Q: The target is an SRPBCC family protein from Rhodobacterales, with this sequence: MQIAKSIHVDAPVETVWRILAEEYADVGQWARAVQSSAPNPDAAPLTGASVGGRVCTASIGEVAETIREYDAANYQLAYEAHSKSMPFFVRGLHRRWKLNPLGGTTEVDLAFEADLMAPFGFLMGWMMRRQFETAINDTLADLKLYAETGKIHPDKAKALAA

The starting minibinder is: NDDDVVYTADEVPENLEDAIRLIRHTFREIAKKYPAFADELLADGERFAREAPYLTEDEAFARIVAYFDEFGEKLKAQ

In silico complex, binder last:
Amino acid sequence: MQIAKSIHVDAPVETVWRILAEEYADVGQWARAVQSSAPNPDAAPLTGASVGGRVCTASIGEVAETIREYDAANYQLAYEAHSKSMPFFVRGLHRRWKLNPLGGTTEVDLAFEADLMAPFGFLMGWMMRRQFETAINDTLADLKLYAETGKIHPDKAKALAA
Amino acid sequence: NDDDVVYTADEVPENLEDAIRLIRHTFREIAKKYPAFADELLADGERFAREAPYLTEDEAFARIVAYFDEFGEKLKAQ
Repeated sequence: MQIAKSIHVDAPVETVWRILAEEYADVGQWARAVQSSAPNPDAAPLTGASVGGRVCTASIGEVAETIREYDAANYQLAYEAHSKSMPFFVRGLHRRWKLNPLGGTTEVDLAFEADLMAPFGFLMGWMMRRQFETAINDTLADLKLYAETGKIHPDKAKALAA
Repeated sequence: NDDDVVYTADEVPENLEDAIRLIRHTFREIAKKYPAFADELLADGERFAREAPYLTEDEAFARIVAYFDEFGEKLKAQ
């Protein structure tokens, strides 16, 4: 099951890349879906990356994410998520980011793939698409807000203060 | 019935009748994968198919996801 989205961010590409890639393990500071995050010490960094992966806490539980592609020159980041807290038929979640500089602003392209165990993909891919799309749209909106203003969504700010 | 229908992971049903066929098909294919639970899976798939017309899409999704979360726990217990 695949989802592709693009957004425009009124910030320099270097700002967006810093948030997404250089500060990869800090995603819990701005994304609503991520309650907390930290570097994963068990993941070896790829060339150029500050960390090899992250461990995130989300509503479904702990999620480990491992960087599979890191290309700072072309603003490409790809990583794979695994979690014992996901439904057992979810084999992996894959995200690929591409940032395209537009003068002083950035086009952000996200490709998402859910790898579902056969035969669950018949129904579960369709049923789960809406949930993944909502989470993706929220994350892209949170990135846009954070990159443009340094602010976070009010619900995120409330959650962090509690 | 829908025994002869072949589905892919990316297929999107266009109406309620196709969604019900997809529910039955998926539960039957899962029952083939887990024969020890086949009778339960087939019975529950039929129950979801019968209930689907009386539920919103979001209600049906929540129930089926919860069902397979519980089923996953049954698999771990073996």

A: All structures and binding changes here are computed predictions, and none has been confirmed by measurement.

Q: Following Y34→A in the binder, how does the mutant compare with the starting design?

A: It is predicted to bind worse. Y34 sits in a loop and rests against target F120. With alanine there is no reliable bound pose, so the new contacts are unknown, but a methyl group probably cannot cover that phenylalanine as a ring does. The start remains the running best.

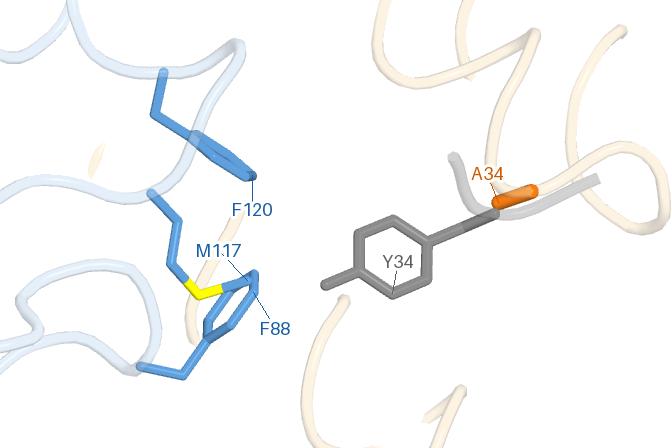
Y34→A is shown with the old side chain in gray, the new one in orange, and target F88, M117 and F120 in blue. Each close-up shows one of several predicted models, with close polar atoms joined by dashes; some don't hold up in repeat predictions, and the text doesn't count them.

Q: Should F68→W be avoided?

A: Yes, predicted binding drops. F68, on the binder's third helix, lies against target F120 and M124, and the mutant cannot be placed with confidence. Tryptophan is also aromatic, so its larger ring system may simply be too bulky for the space.

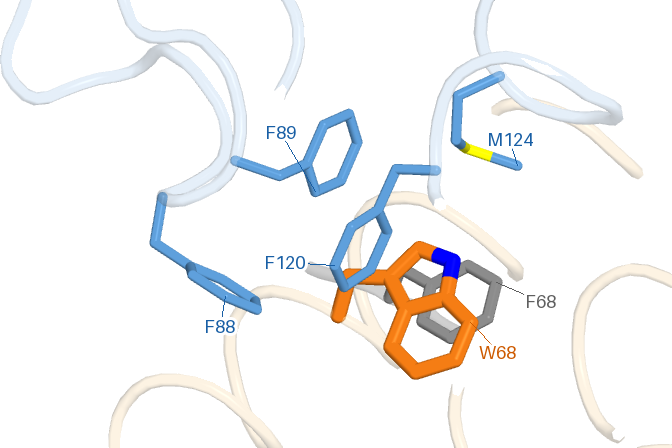
F68→W appears beside target F88, F89, F120 and M124.

Q: Does the Y7→W mutant outperform the running best?

A: No, they are predicted to perform alike. Either ring at this loop position meets target F122, and the larger one finds no additional partner. Y7 stays.

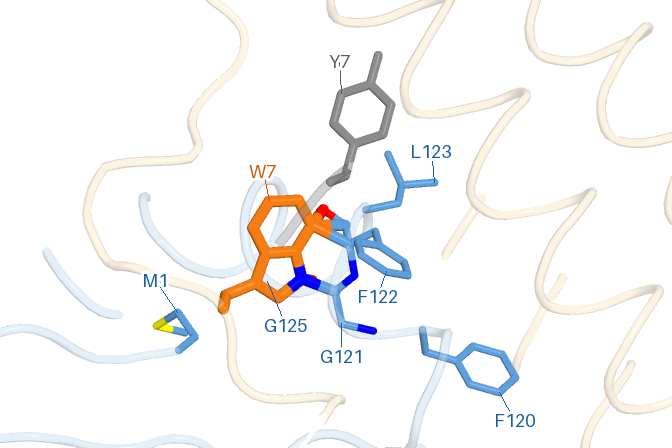
Y7→W is shown near target M1, G121 and F122, with the old binder laid onto the new pose.

Q: Does Y7→L raise, lower or preserve binding?

A: It preserves predicted binding. Leucine only grazes target F122, where tyrosine makes fuller contact, and binder F71 loses touch with target F88. Neither contact seems essential in this setting, and the running best is unchanged.

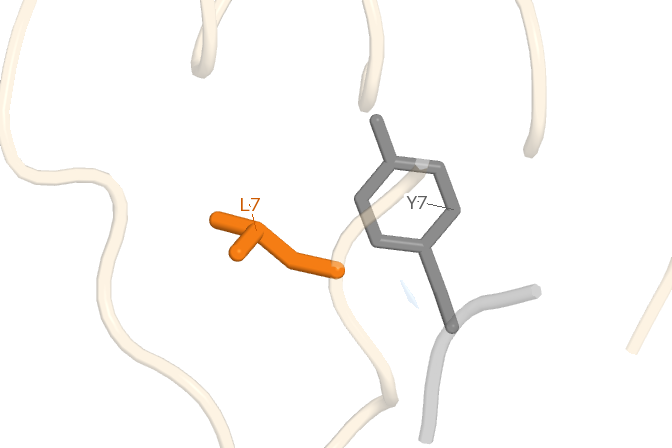
Y7→L is shown with the old binder laid onto the new pose and no target residue near enough to draw.

Q: After A60→L, how does the binder compare with the running best?

A: It is predicted to bind better. On the third helix, alanine hardly reaches target M127, whereas leucine settles against it, plausibly burying more of the nonpolar methionine. Elsewhere, binder K33 gains a hydrogen bond to the backbone of target A118, and binder F71 trades target F88 for F120, so the benefit may not be entirely local. L60 is carried forward.

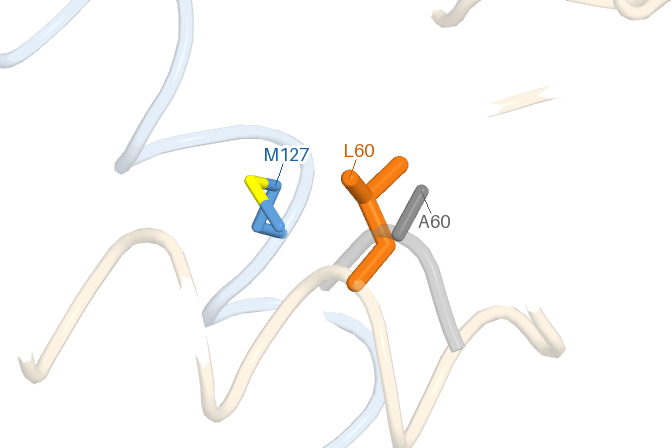
A60→L is drawn with target M127.

Q: Is D3→Q a substitution to avoid?

A: Not necessarily; it is predicted to be neutral. This loop residue near the binder's N terminus has no lasting contact with the target in either form, which probably explains why removing its charge matters little. D3 stays.

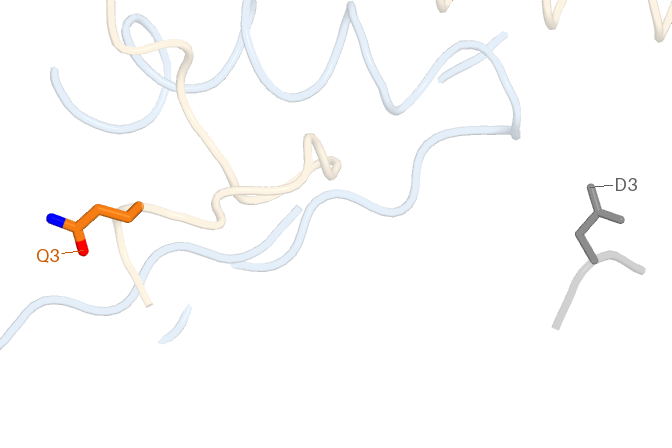
D3→Q is shown with the old binder superposed on the new pose and no target residue within drawing range.

Q: Does the F61→W mutant outperform the running best?

A: No, it is predicted to underperform. From the third helix, F61 fits among target M124, M127, M128 and Q131. Flexible methionine side chains mould well around a phenyl ring. The tryptophan mutant has no trustworthy pose, which suggests a limit to how much bulk they can accept. F61 is retained.

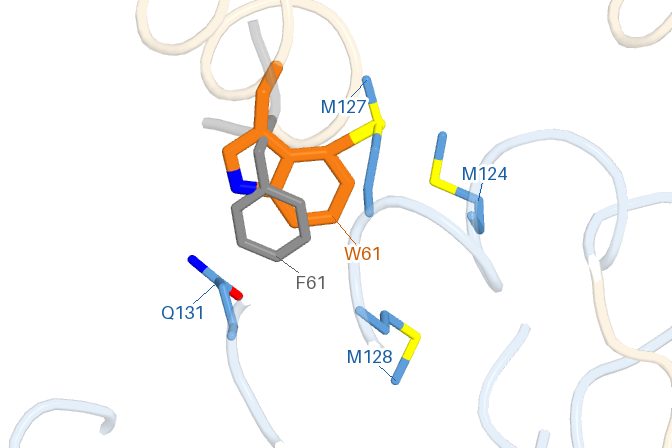
F61→W appears among target M124, M127, M128 and Q131.

Q: Is binding raised, lowered or preserved by G72→V?

A: It is lowered in the prediction. G72, on the third helix, just brushes target F88, and the valine mutant yields no dependable complex. A branched side chain could crowd its surroundings where glycine leaves room, though no pose confirms this. G72 stays.

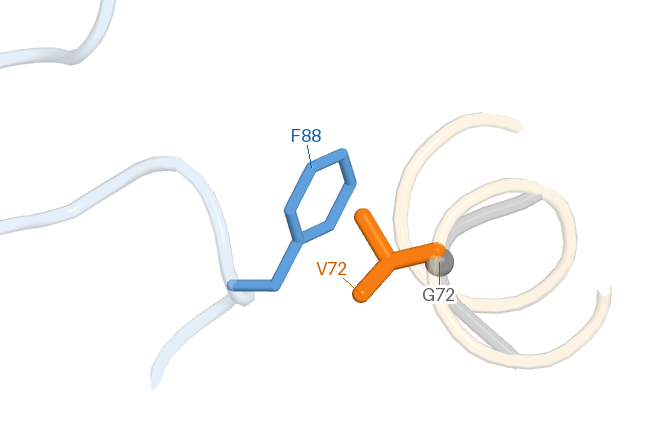
G72→V is shown near target F88, with the mutant laid onto the earlier design's pose.

Q: Following V65→M, how does binding compare with the running best?

A: It is predicted to be far better. Valine at this third-helix position only skims target P87 and M124. Methionine packs against both and also reaches target F89. Its longer, unbranched side chain likely fills a nonpolar space between the target's loop and helix that valine is too short to occupy. M65 joins L60 in the running best.

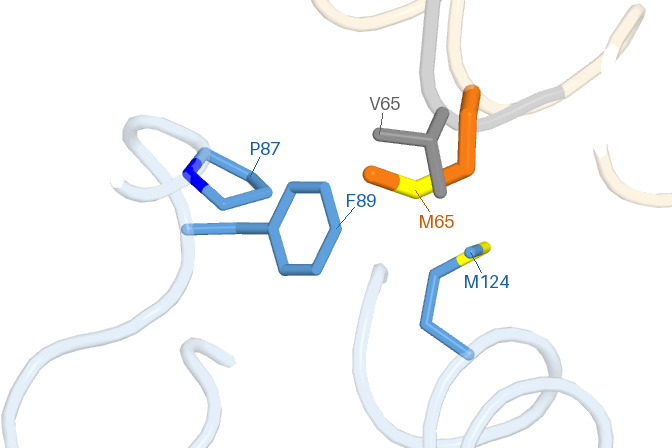
V65→M is drawn with target P87, F89 and M124.

Q: Should I30→L be avoided?

A: Yes, computed binding drops. Both isomers touch target P119 and F120 from the first helix. However, binder Y34 and F71 both lose contact with target F120, while binder I64 picks up target M124. Moving the side chain's branch point seems to disturb how neighbouring rings gather around that phenylalanine. I30 is kept.

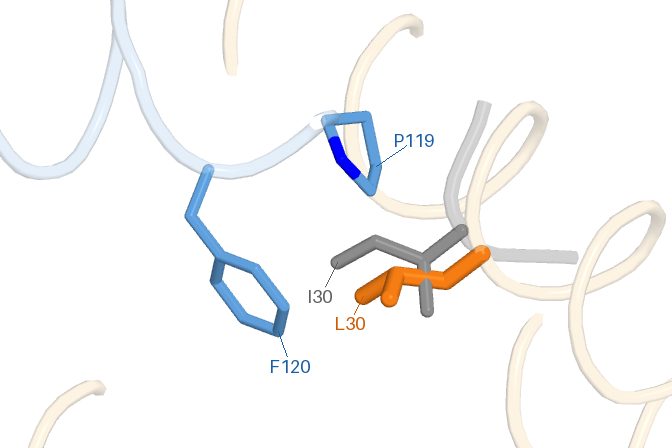
I30→L appears beside target P119 and F120.

Q: Does the L75→I mutant outperform the running best?

A: No, they are expected to perform alike. Late in the third helix, either isomer leans on target F88, so this contact appears tolerant of a change in branching. L75 stays.

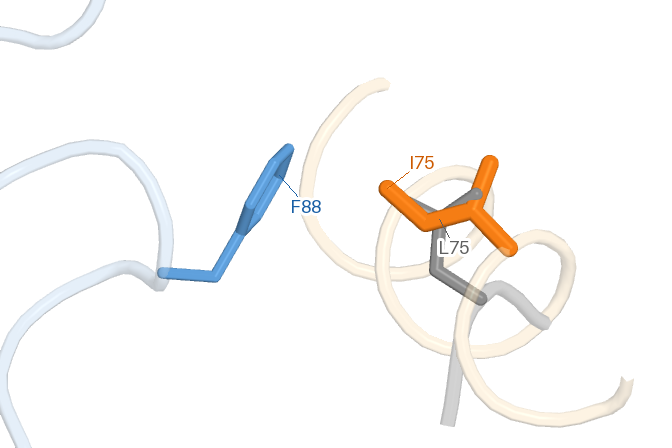
L75→I is shown with target F88.

Q: Does L60→F raise, lower or preserve binding?

A: It preserves modelled binding. Phenylalanine covers target M127 as leucine does. Binder I64 shifts from target M127 to M124, and binder M65 loses target F89. The ring seems to rearrange the packing without a net benefit, so L60 remains.

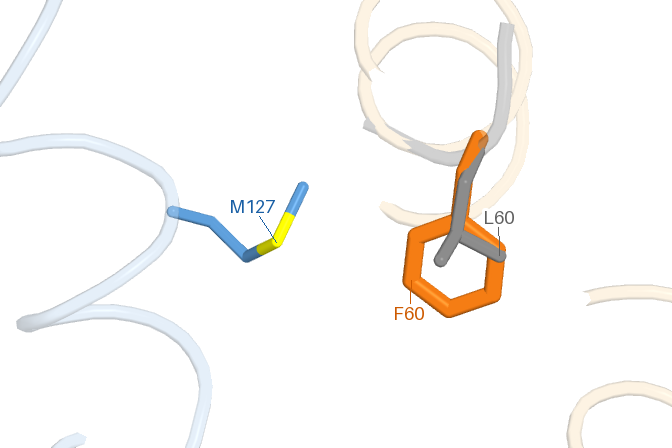
L60→F is drawn beside target M127.

Q: With E11→T, how does the binder compare with the running best?

A: It is predicted to bind far better. This loop residue's own contacts do not explain why, since both glutamate and threonine only graze target W126. The gains are among its neighbours: binder Y7 re-establishes contact with target F122, binder A9 meets target M1, and binder D10 hydrogen-bonds to the backbone of target Q2. The shorter, uncharged threonine may favor a loop shape that fits against the target's N-terminal strand. T11 is carried forward with L60 and M65.

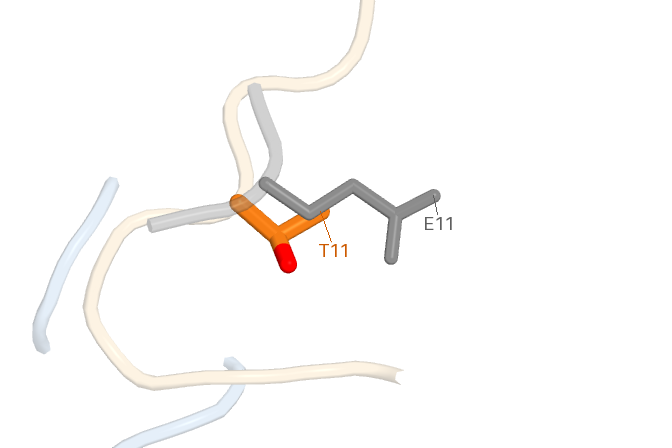
E11→T is shown with no target residue close enough to draw.

Q: Is there reason to avoid I23→M?

A: Not necessarily; the prediction is neutral. Both side chains reach target L123 from the first helix. Each offers the leucine a nonpolar surface, and the extra length brings no new contact. I23 stays.

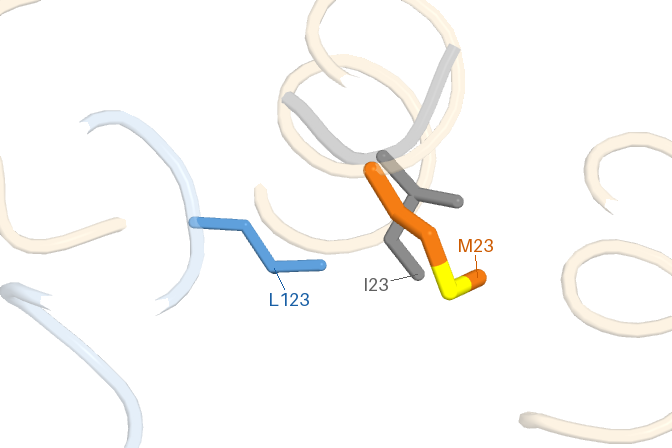
I23→M appears with target L123.

Q: Does the D18→E mutant outperform the running best?

A: No, their predicted binding is similar. This first-helix substitution keeps the negative charge and lengthens the side chain, but neither residue steadily engages the target. D18 remains.

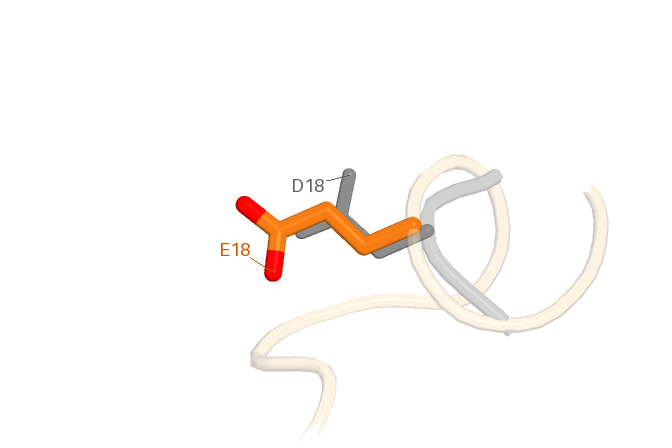
D18→E is shown without target residues, as none lies within drawing range.

Q: Is binding raised, lowered or preserved by I64→V?

A: It is predicted to be preserved. On the third helix, isoleucine spans target L123 and M127, while the shorter valine keeps only the methionine. Binder L22, I23 and T26 also cover target L123 in the running best, which may make the loss easy to absorb. I64 stays.

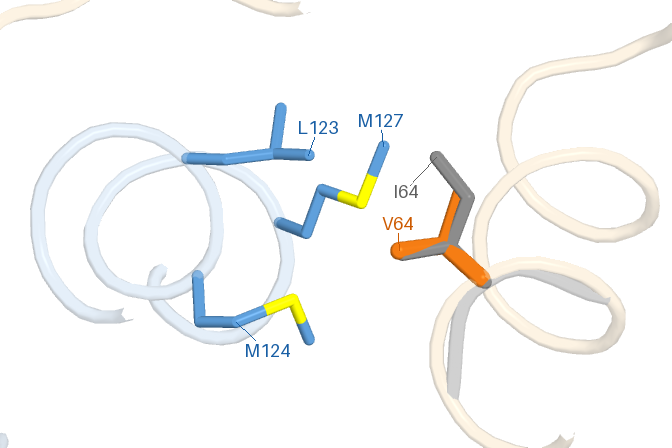
I64→V is drawn with target L123, M124 and M127.

Q: Following D58→Y, how does the mutant compare with the running best?

A: It is predicted to bind comparably. D58, on the third helix, forms a salt bridge with target R130. Tyrosine gives that up and lightly brushes target Q131, while binder E57 gains contact with target W126. Either the changes offset each other or the bridge contributes little. D58 is kept.

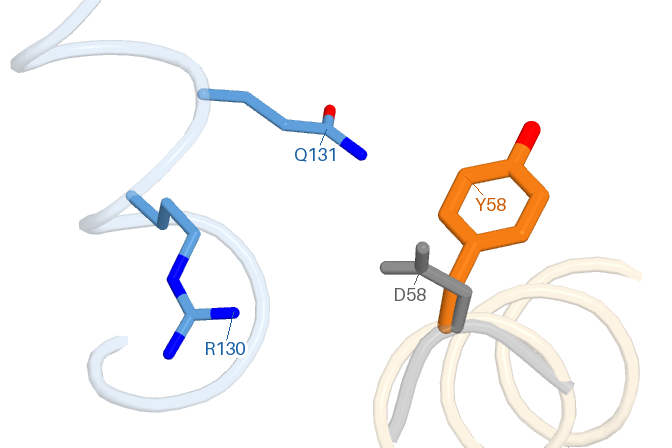
D58→Y appears near target R130 and Q131.

Q: Should D58→E be avoided?

A: Not necessarily; it is computed to be neutral. Glutamate keeps the charge but loses the bridge to target R130 and makes no stable contact in its place. Together with the tyrosine mutant, this suggests that the bridge is dispensable, as solvent-exposed ion pairs often are. The running best is unchanged.

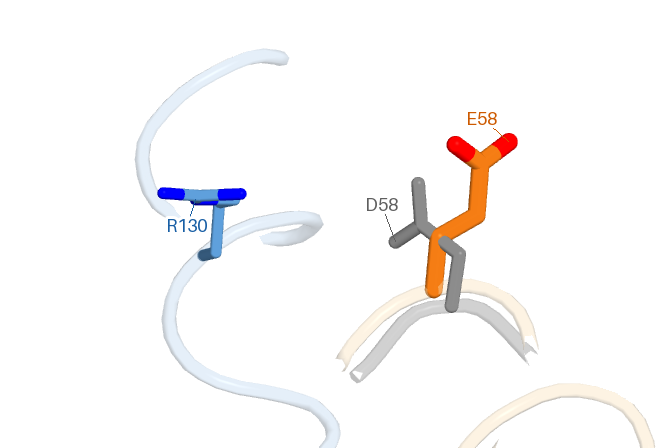
D58→E is shown with target R130.

Q: Does the E29→T mutant outperform the running best?

A: No, they are predicted to perform alike. On the first helix, glutamate lies along target P119 and F122, and the shorter threonine retains only the proline. Binder Y7, L22 and H25 also touch target F122 in the running best, perhaps making this contact redundant. E29 stays.

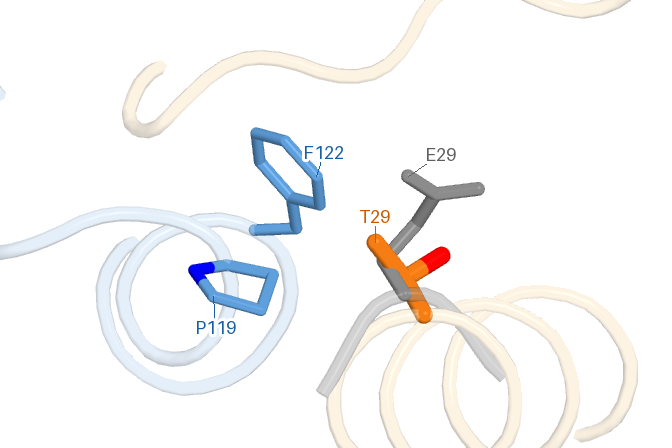
E29→T is drawn beside target P119 and F122.

Q: Which design ranks best overall?

A: The one carrying E11→T + A60→L + V65→M, which is predicted to bind far better than the start and has a confidently modelled interface.

Its sequence is: NDDDVVYTADTVPENLEDAIRLIRHTFREIAKKYPAFADELLADGERFAREAPYLTEDELFARIMAYFDEFGEKLKAQ

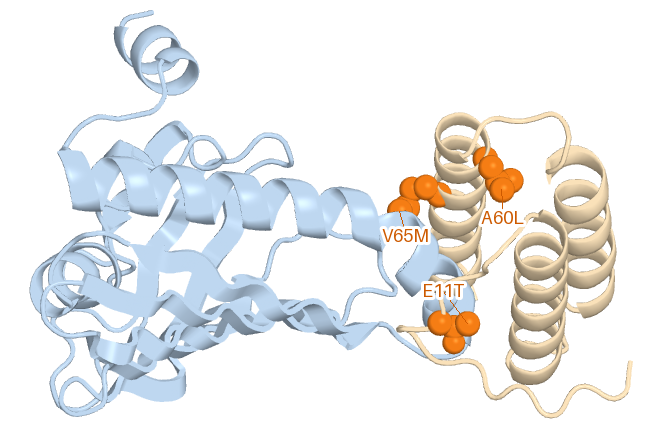
The whole final complex is shown with the target in pale blue, the binder in pale orange, and side chains that differ from the start as orange spheres.

Q: What does this target want from a binder?

A: The predictions favor close nonpolar packing over the target's helical stretch from P119 to M128 and its P87–F89 loop. On the binder's third helix, that means side chains long enough to reach: leucine or phenylalanine at 60 for target M127, and methionine at 65 for target P87, F89 and M124. Phenylalanine suits binder position 61, among the target's methionines, and 68, which joins binder I30, Y34 and F71 around target F120.

They also favor threonine at binder position 11, apparently because it helps the neighbouring loop residues meet target M1, Q2 and F122. In the best design, binder D10 additionally forms a salt bridge with target R129.

There is latitude at binder positions 7, 23, 64 and 75, where the other hydrophobic side chains tried leave predicted binding about the same. So do the substitutions at 3, 18, 29 and 58, even when a salt bridge is lost. The predictions argue against trimming binder Y34 to alanine, enlarging F61 or F68 to tryptophan, replacing G72 with valine, and exchanging I30 for leucine. Added bulk appears most useful where a small side chain falls just short of a nonpolar surface and has room to grow.